Mutating a minibinder against a RelE/ParE family toxin

The target was a type II toxin-antitoxin system RelE/ParE family toxin from the PVC group.

Target sequence: MTRLFLTRRATLDLIEIEDYSTETWGKQTAEAYIGKFETAFGLLRESPDLLRRVPEFSPHLYFYRVGQHWVIACRTDEATFVLTICHGSMDLPSRVAELEPLLMQEVEILASRLRKG

Starting binder: NIDSPEERAEVIFYLRLISMTTDDPETRREARRLIAQTAPSPRMARIFLMLSLDPKEAEALAAQ

This is the structural model for those sequences.
Amino acid sequence: MTRLFLTRRATLDLIEIEDYSTETWGKQTAEAYIGKFETAFGLLRESPDLLRRVPEFSPHLYFYRVGQHWVIACRTDEATFVLTICHGSMDLPSRVAELEPLLMQEVEILASRLRKG
Amino acid sequence: NIDSPEERAEVIFYLRLISMTTDDPETRREARRLIAQTAPSPRMARIFLMLSLDPKEAEALAAQ
């Protein structure tokens, strides 16, 4: 079992997914959908090898599908970091190229903070 | 009260970081209480609290 840590961006993404789902499908359906993320995060915490690399997009990023979304993560000795959660209709290569530099910079700071604890 | 999703995410993010890095059990408990209070729903609170547990704590709770 390893730590799983959501970045600021990923935390916001999850909250926005719940808001959108509630508005679109109602509270009960949204709650069940967010439950898929609860299950997924538990599994990824226990078995980070479930994350899949796609080297064509990035040499550093890992991907895991949850419902209609991709969980995009990177792995360090300190934790598995969820960088962002993107809807499956997004152009992932373009999205990764845009966000990866800033998100990986955040991860380096966070990993340093977790090493001290 | 927190009305902005951005502010809510920021608060939860820092509370989780505090809960995982502090050496003080009281600070850790208070951070977790505030996570539960700040989360936008009960399921989100469960997710964020689950992720705030040290792997050793999570294993101990699962064994109960």

All structures and binding effects described here were computed, not measured.

The first round, Y14N/M20A/R43K/M50A, was predicted to strengthen binding and became the template. K43 kept arginine's salt bridge to target E38. The other mutations shrank side chains, giving up a hydrogen bond to target R8 and packing against target R3, F5 and F41. Those losses do not explain the gain, and no single mutation can be credited.

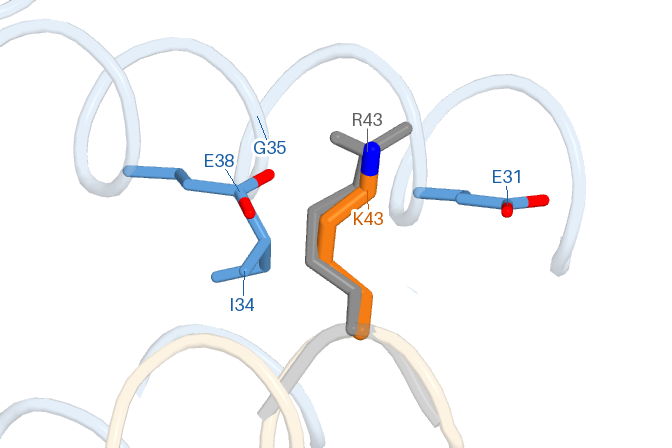
R43K beside target E31, I34, G35 and E38, with the old side chain gray, the new one orange and target residues blue. Only one of the repeated predictions is pictured each time, with dashes for its possible hydrogen bonds; a bond that most other predictions lack is treated as absent in the text.

With E6Y/R16K/F48I, computed binding went down, so the template stood. Y6 removed a like-charge pairing with target E16, and K16 traded contact with target F5 for a hydrogen bond to the target's L6 backbone. F48 had lain against target T11, L14 and I15, whereas isoleucine made no lasting contact, suggesting that this largely nonpolar patch needs the ring's reach.

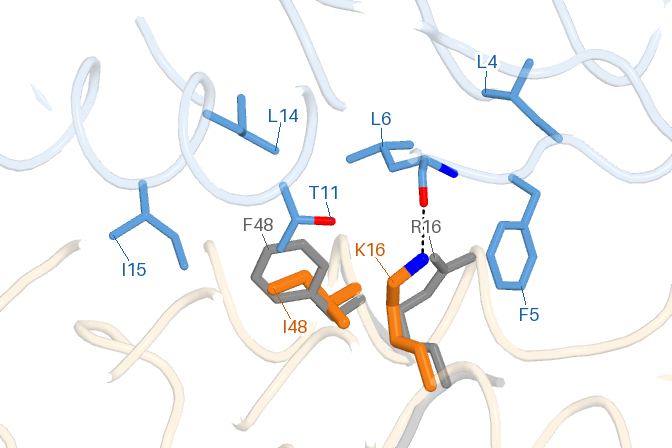
R16K and F48I with target L4, F5, L6, T11, L14 and I15.

I12V/N14W/K43N/L51V was predicted to weaken binding and was dropped. Both valines kept their predecessors' partners, and W14 reached target R113. N43 hydrogen-bonded to the target's E31 backbone but gave up lysine's packing and its salt bridge to target E38, a plausible cost.

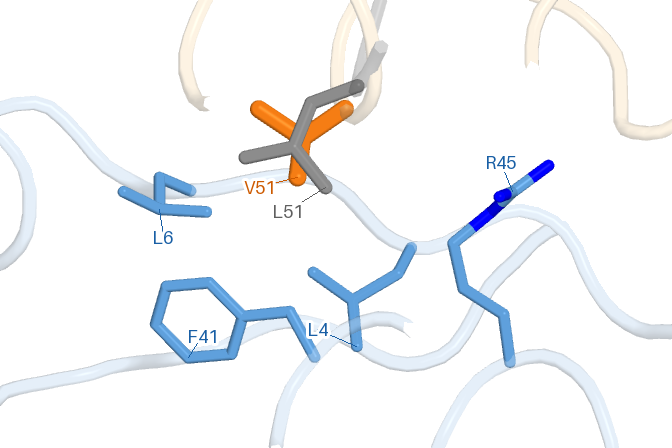
L51V with target L4, L6, F41 and R45.

Computed binding fell sharply with A9K/L53F/A58V. Binder A9 had sat against target T11 and L12. Lysine kept both and also reached target R8, placing a long, positive side chain near another positive charge. Neither F53 nor V58 held a stable contact, and binder I12 and R16 lost packing, so the larger residues may have disturbed the fit.

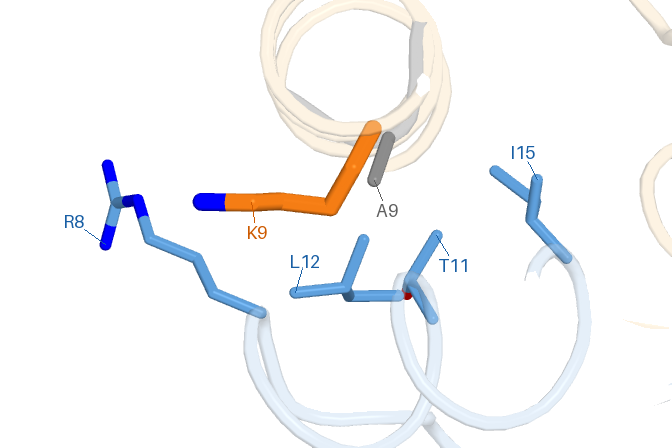
A9K with target R8, T11, L12 and I15.

E6D/R46H/D54N left predicted binding about the same and was not kept. D6, like glutamate, touched target L12 and stayed near the negative target E16. H46 replaced a salt bridge to target E38 with a hydrogen bond, hinting that a polar partner can suffice there.

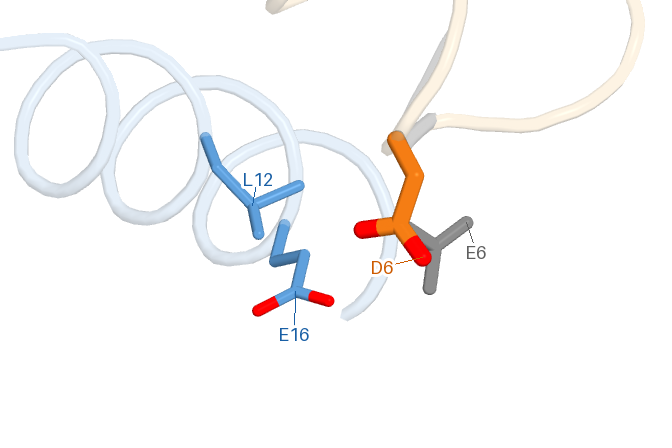
E6D near target L12 and E16.

The next round, E10Y/F13Q/L17W/L51S, weakened predicted binding greatly. Y10 lost the salt bridge to target R8. Q13 hydrogen-bonded to target E106 but surrendered phenylalanine's contacts with target F5, T7 and L110, while W17 shifted from target F5 toward L114. S51 only grazed the target, where leucine had nestled against its L4, L6 and F41. Putting polar residues on these greasy surfaces probably contributed.

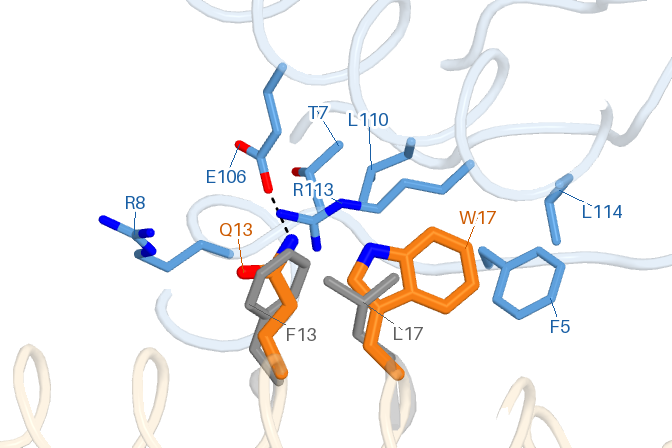
F13Q and L17W with target F5, T7, R8, E106, L110, R113 and L114.

F13L/F48L/E59M also sent computed binding down. L13 kept most of phenylalanine's partners, though not target T7, and M59 gained contact with target M1. L48, like isoleucine before it, lost hold of target T11, L14 and I15, again pointing to the value of the ring.

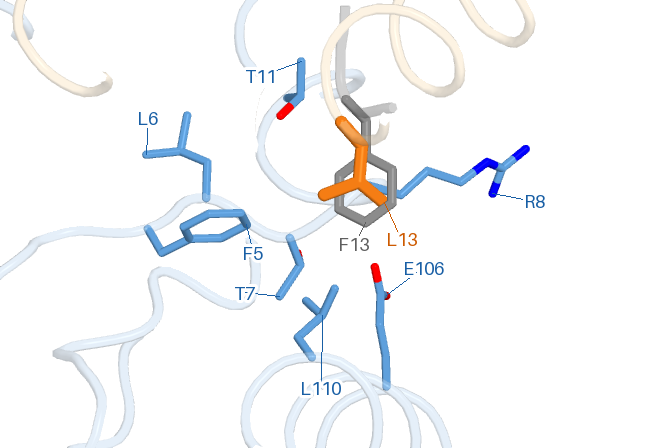
F13L with target F5, T7, R8, T11 and L110.

A large drop in predicted binding followed M44Y/L53E. Y44 kept methionine's contacts with target L14, I15 and E18 and added I34 and hydrogen bonds to the target backbone. However, binder S41 lost its hydrogen bond to target E18, and K43 its salt bridge to target E38. The bulky ring may have displaced these neighbors, although E53, which hardly met the target, could share the blame.

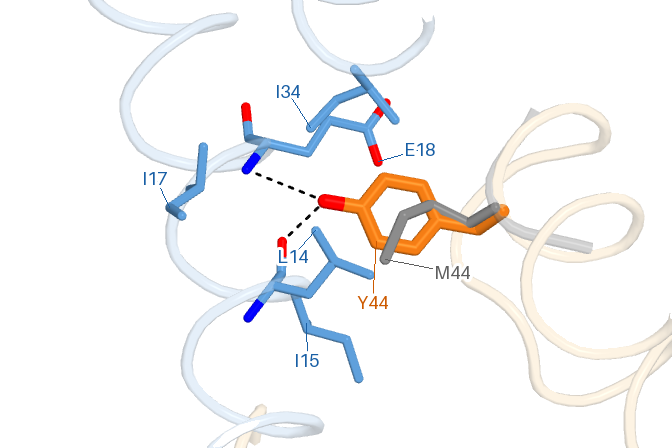
M44Y with target L14, I15, I17, E18 and I34.

R16M/M44L was predicted to strengthen binding and became the new template. M16 lay against target F5 as arginine had, but without bringing a charge to that hydrophobic surface. L44 kept methionine's partners and added target I34, while binder F48 gained target L6. Both mutations plausibly improved the nonpolar fit.

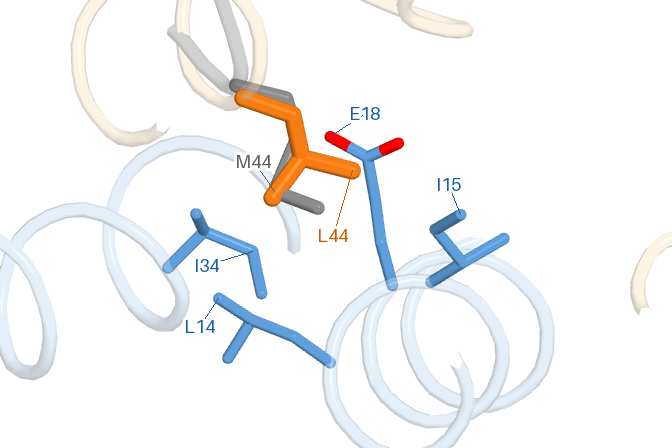
M44L with target L14, I15, E18 and I34.

Computed binding went down with T21A/L44F/R46S. A21 lost threonine's contacts with target R113 and L114, F44 lost target I34, and S46 offered target E38 a hydrogen bond in place of a salt bridge. Binder P40 and F48 also came away from target I15, perhaps another sign that a ring at 44 unsettles its neighbors.

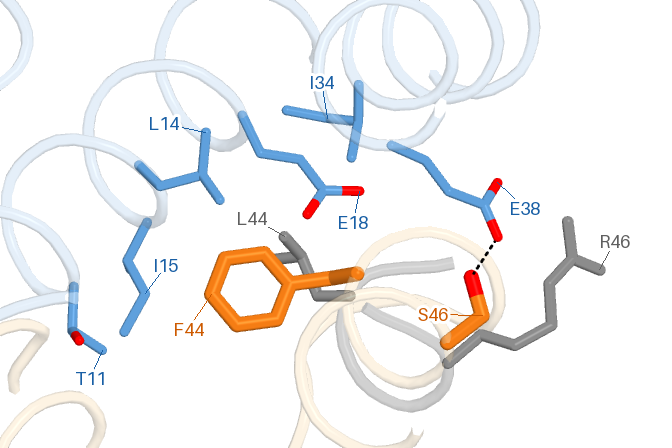
L44F and R46S with target T11, L14, I15, E18, I34 and E38.

S4T/N14D/A20L/R33Q made no clear difference to predicted binding, and the template stayed. L20 reached target F5 and L114, which alanine had only brushed, but binder M16 lost target F5 and L51 lost target F41. The other mutated positions had little or no target contact.

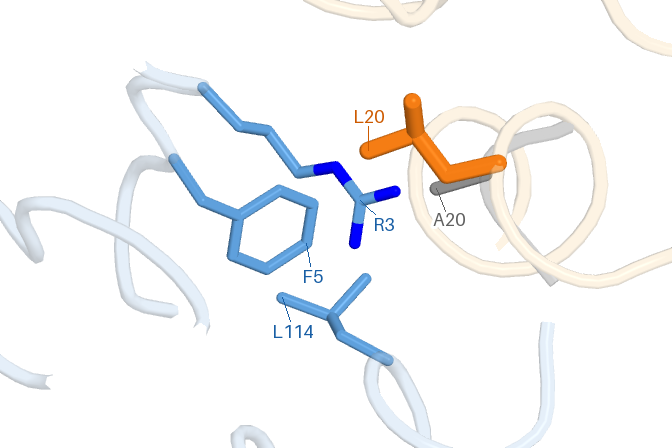
A20L with target R3, F5 and L114.

Predicted binding held level for A20L/D23E too. Leucine again met target F5 and L114, binder T21 lost target R113, and E23 stayed off the interface. Extra bulk at 20 seemed to be tolerated without being useful.

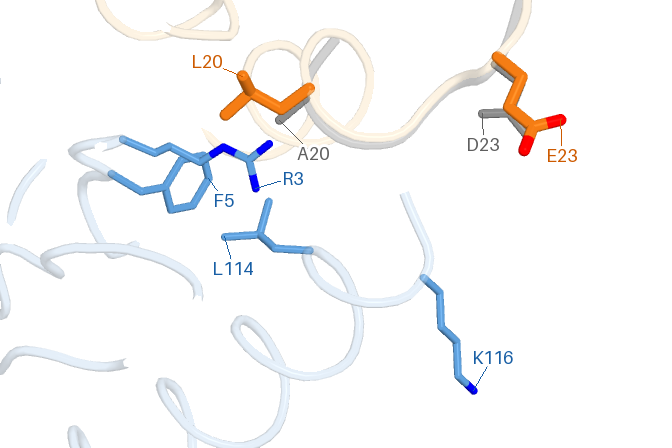
A20L and D23E with target R3, F5, L114 and K116.

M16R/D54T was predicted to weaken binding. The restored arginine only skimmed target L4, F5 and L6, where methionine had rested firmly against F5. T54, like aspartate, had little contact with target R3, making position 16 the likelier cause.

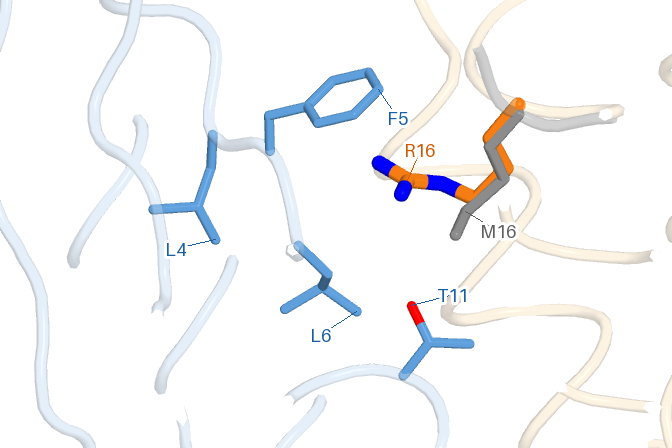
M16R with target L4, F5, L6 and T11.

With E6K/L17V/K43H, computed binding was essentially unchanged. K6 removed the like-charge pairing with target E16 but drew back from target L12. V17 kept target F5 while losing L110 and R113, and H43 stayed against target I34 without the E38 salt bridge. That bridge was apparently dispensable here, unless the charge reversal at 6 compensated.

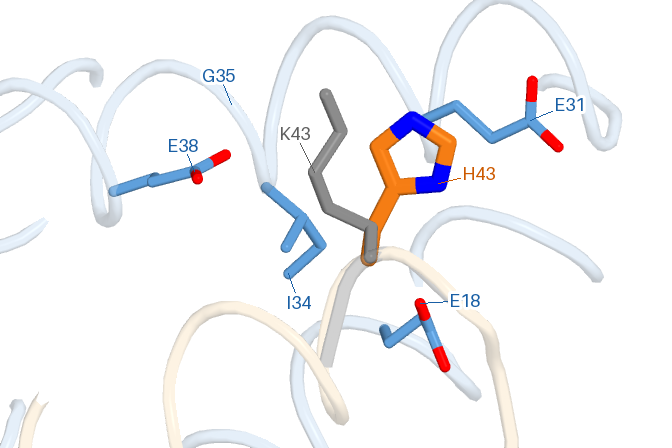
K43H with target E18, E31, I34, G35 and E38.

E10K/D23G likewise had little effect on predicted binding. K10 turned a salt bridge with target R8 into a like-charge pairing, though it rested against that arginine, and G23 made no contact. The bridge may have contributed little, as is common for exposed ion pairs.

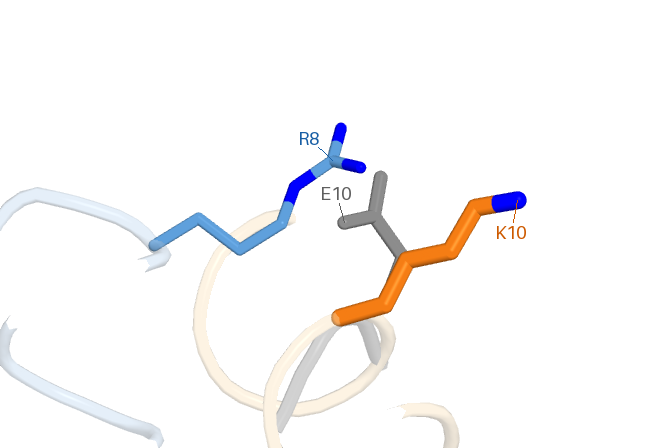
E10K beside target R8.

Computed binding stayed about level with R33E/D54T. Position 33 remained off the interface, and T54 only grazed target R3. This supported reading the earlier M16R/D54T loss as an effect of arginine at 16.

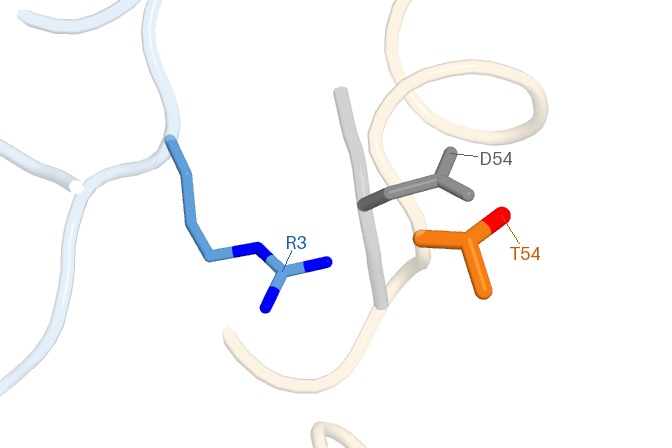
D54T near target R3.

R33E/L53M/D54S raised computed binding and became the template. Leucine at 53 had scarcely reached target R3, whereas M53 hydrogen-bonded to it through the binder's backbone. Binder M16 gained target T11, and A58 gained target R45 as A50 lost its hydrogen bond there. E33 and S54 made little or no contact, so the loop may have settled differently, but neither loop mutation was tested alone.

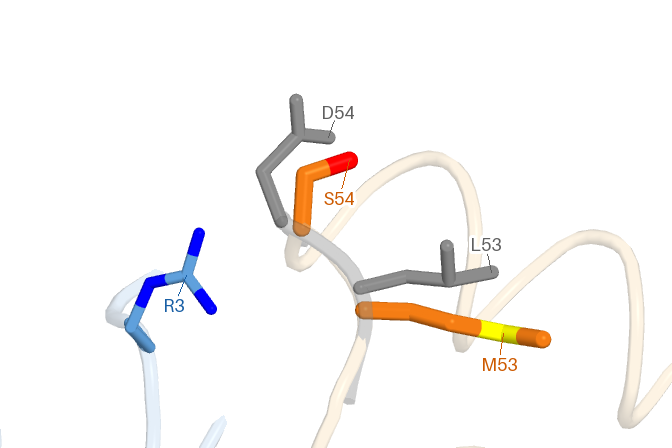
L53M and D54S beside target R3.

A9Y/M16H/L51V/M53W was predicted to weaken binding substantially and was discarded. Y9 lost target T11 and reached target R8, H16 also lost T11, V51 no longer reached target F41, and W53 lacked the hydrogen bond to target R3. Nearby, binder E6 and R8 came away from the target, suggesting that tyrosine was too large for alanine's place.

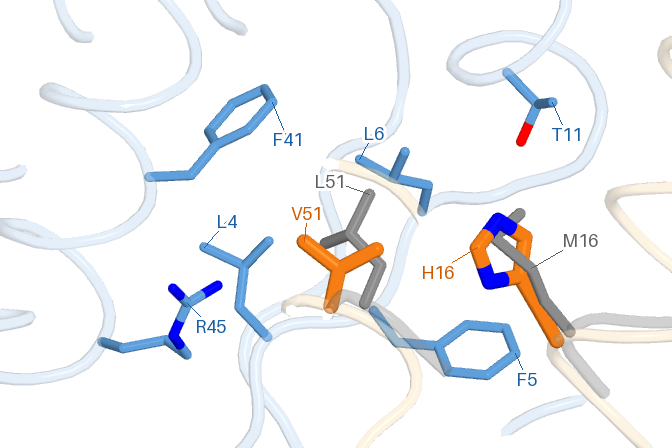
L51V and M16H with target L4, F5, L6, T11, F41 and R45.

The best design was therefore the template made by R33E/L53M/D54S, carrying Y14N/R16M/M20A/R33E/R43K/M44L/M50A/L53M/D54S in all. Its predicted binding was far stronger than the starting binder's, and its interface was modelled with confidence.

Final binder: NIDSPEERAEVIFNLMLISATTDDPETRREARELIAQTAPSPKLARIFLALSMSPKEAEALAAQ

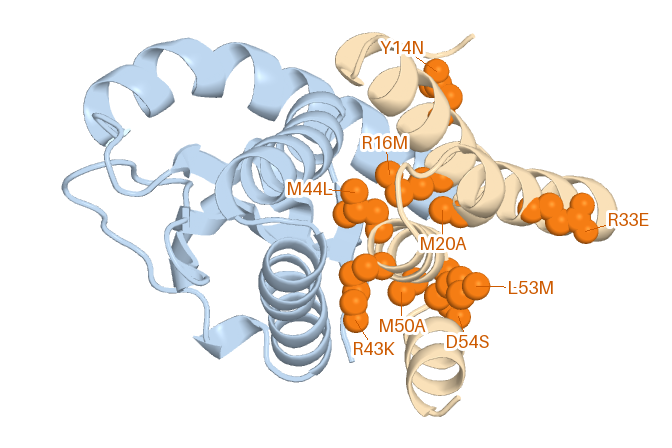
The final complex, with the target pale blue, the binder pale orange and side chains that differ from the start as orange spheres.

For this target, the predictions favor a mostly hydrophobic interface carried by the binder's first and third helices, though mutations always came in groups and individual preferences are inferred. On the first helix, they favor a small A9 against target T11 and L12, F13 against target T7, R8 and L110, and uncharged M16 on target F5, with L17 and T21 reaching target R113. On the third, they favor aliphatic L44 at target I15 and I34, aromatic F48 across target L6, T11, L14 and I15, and a full-length L51 beside I47 at target F41.

Around that core, the preferred design pairs binder S41 with target E18, K43 and R46 with target E38, and the M53 backbone with target R3, although individual salt bridges appeared replaceable. The predictions argue against bulk at binder position 9, polar residues at 13 or 51, positive charge at 16, rings at 44 or 53, and smaller aliphatic residues in place of F48.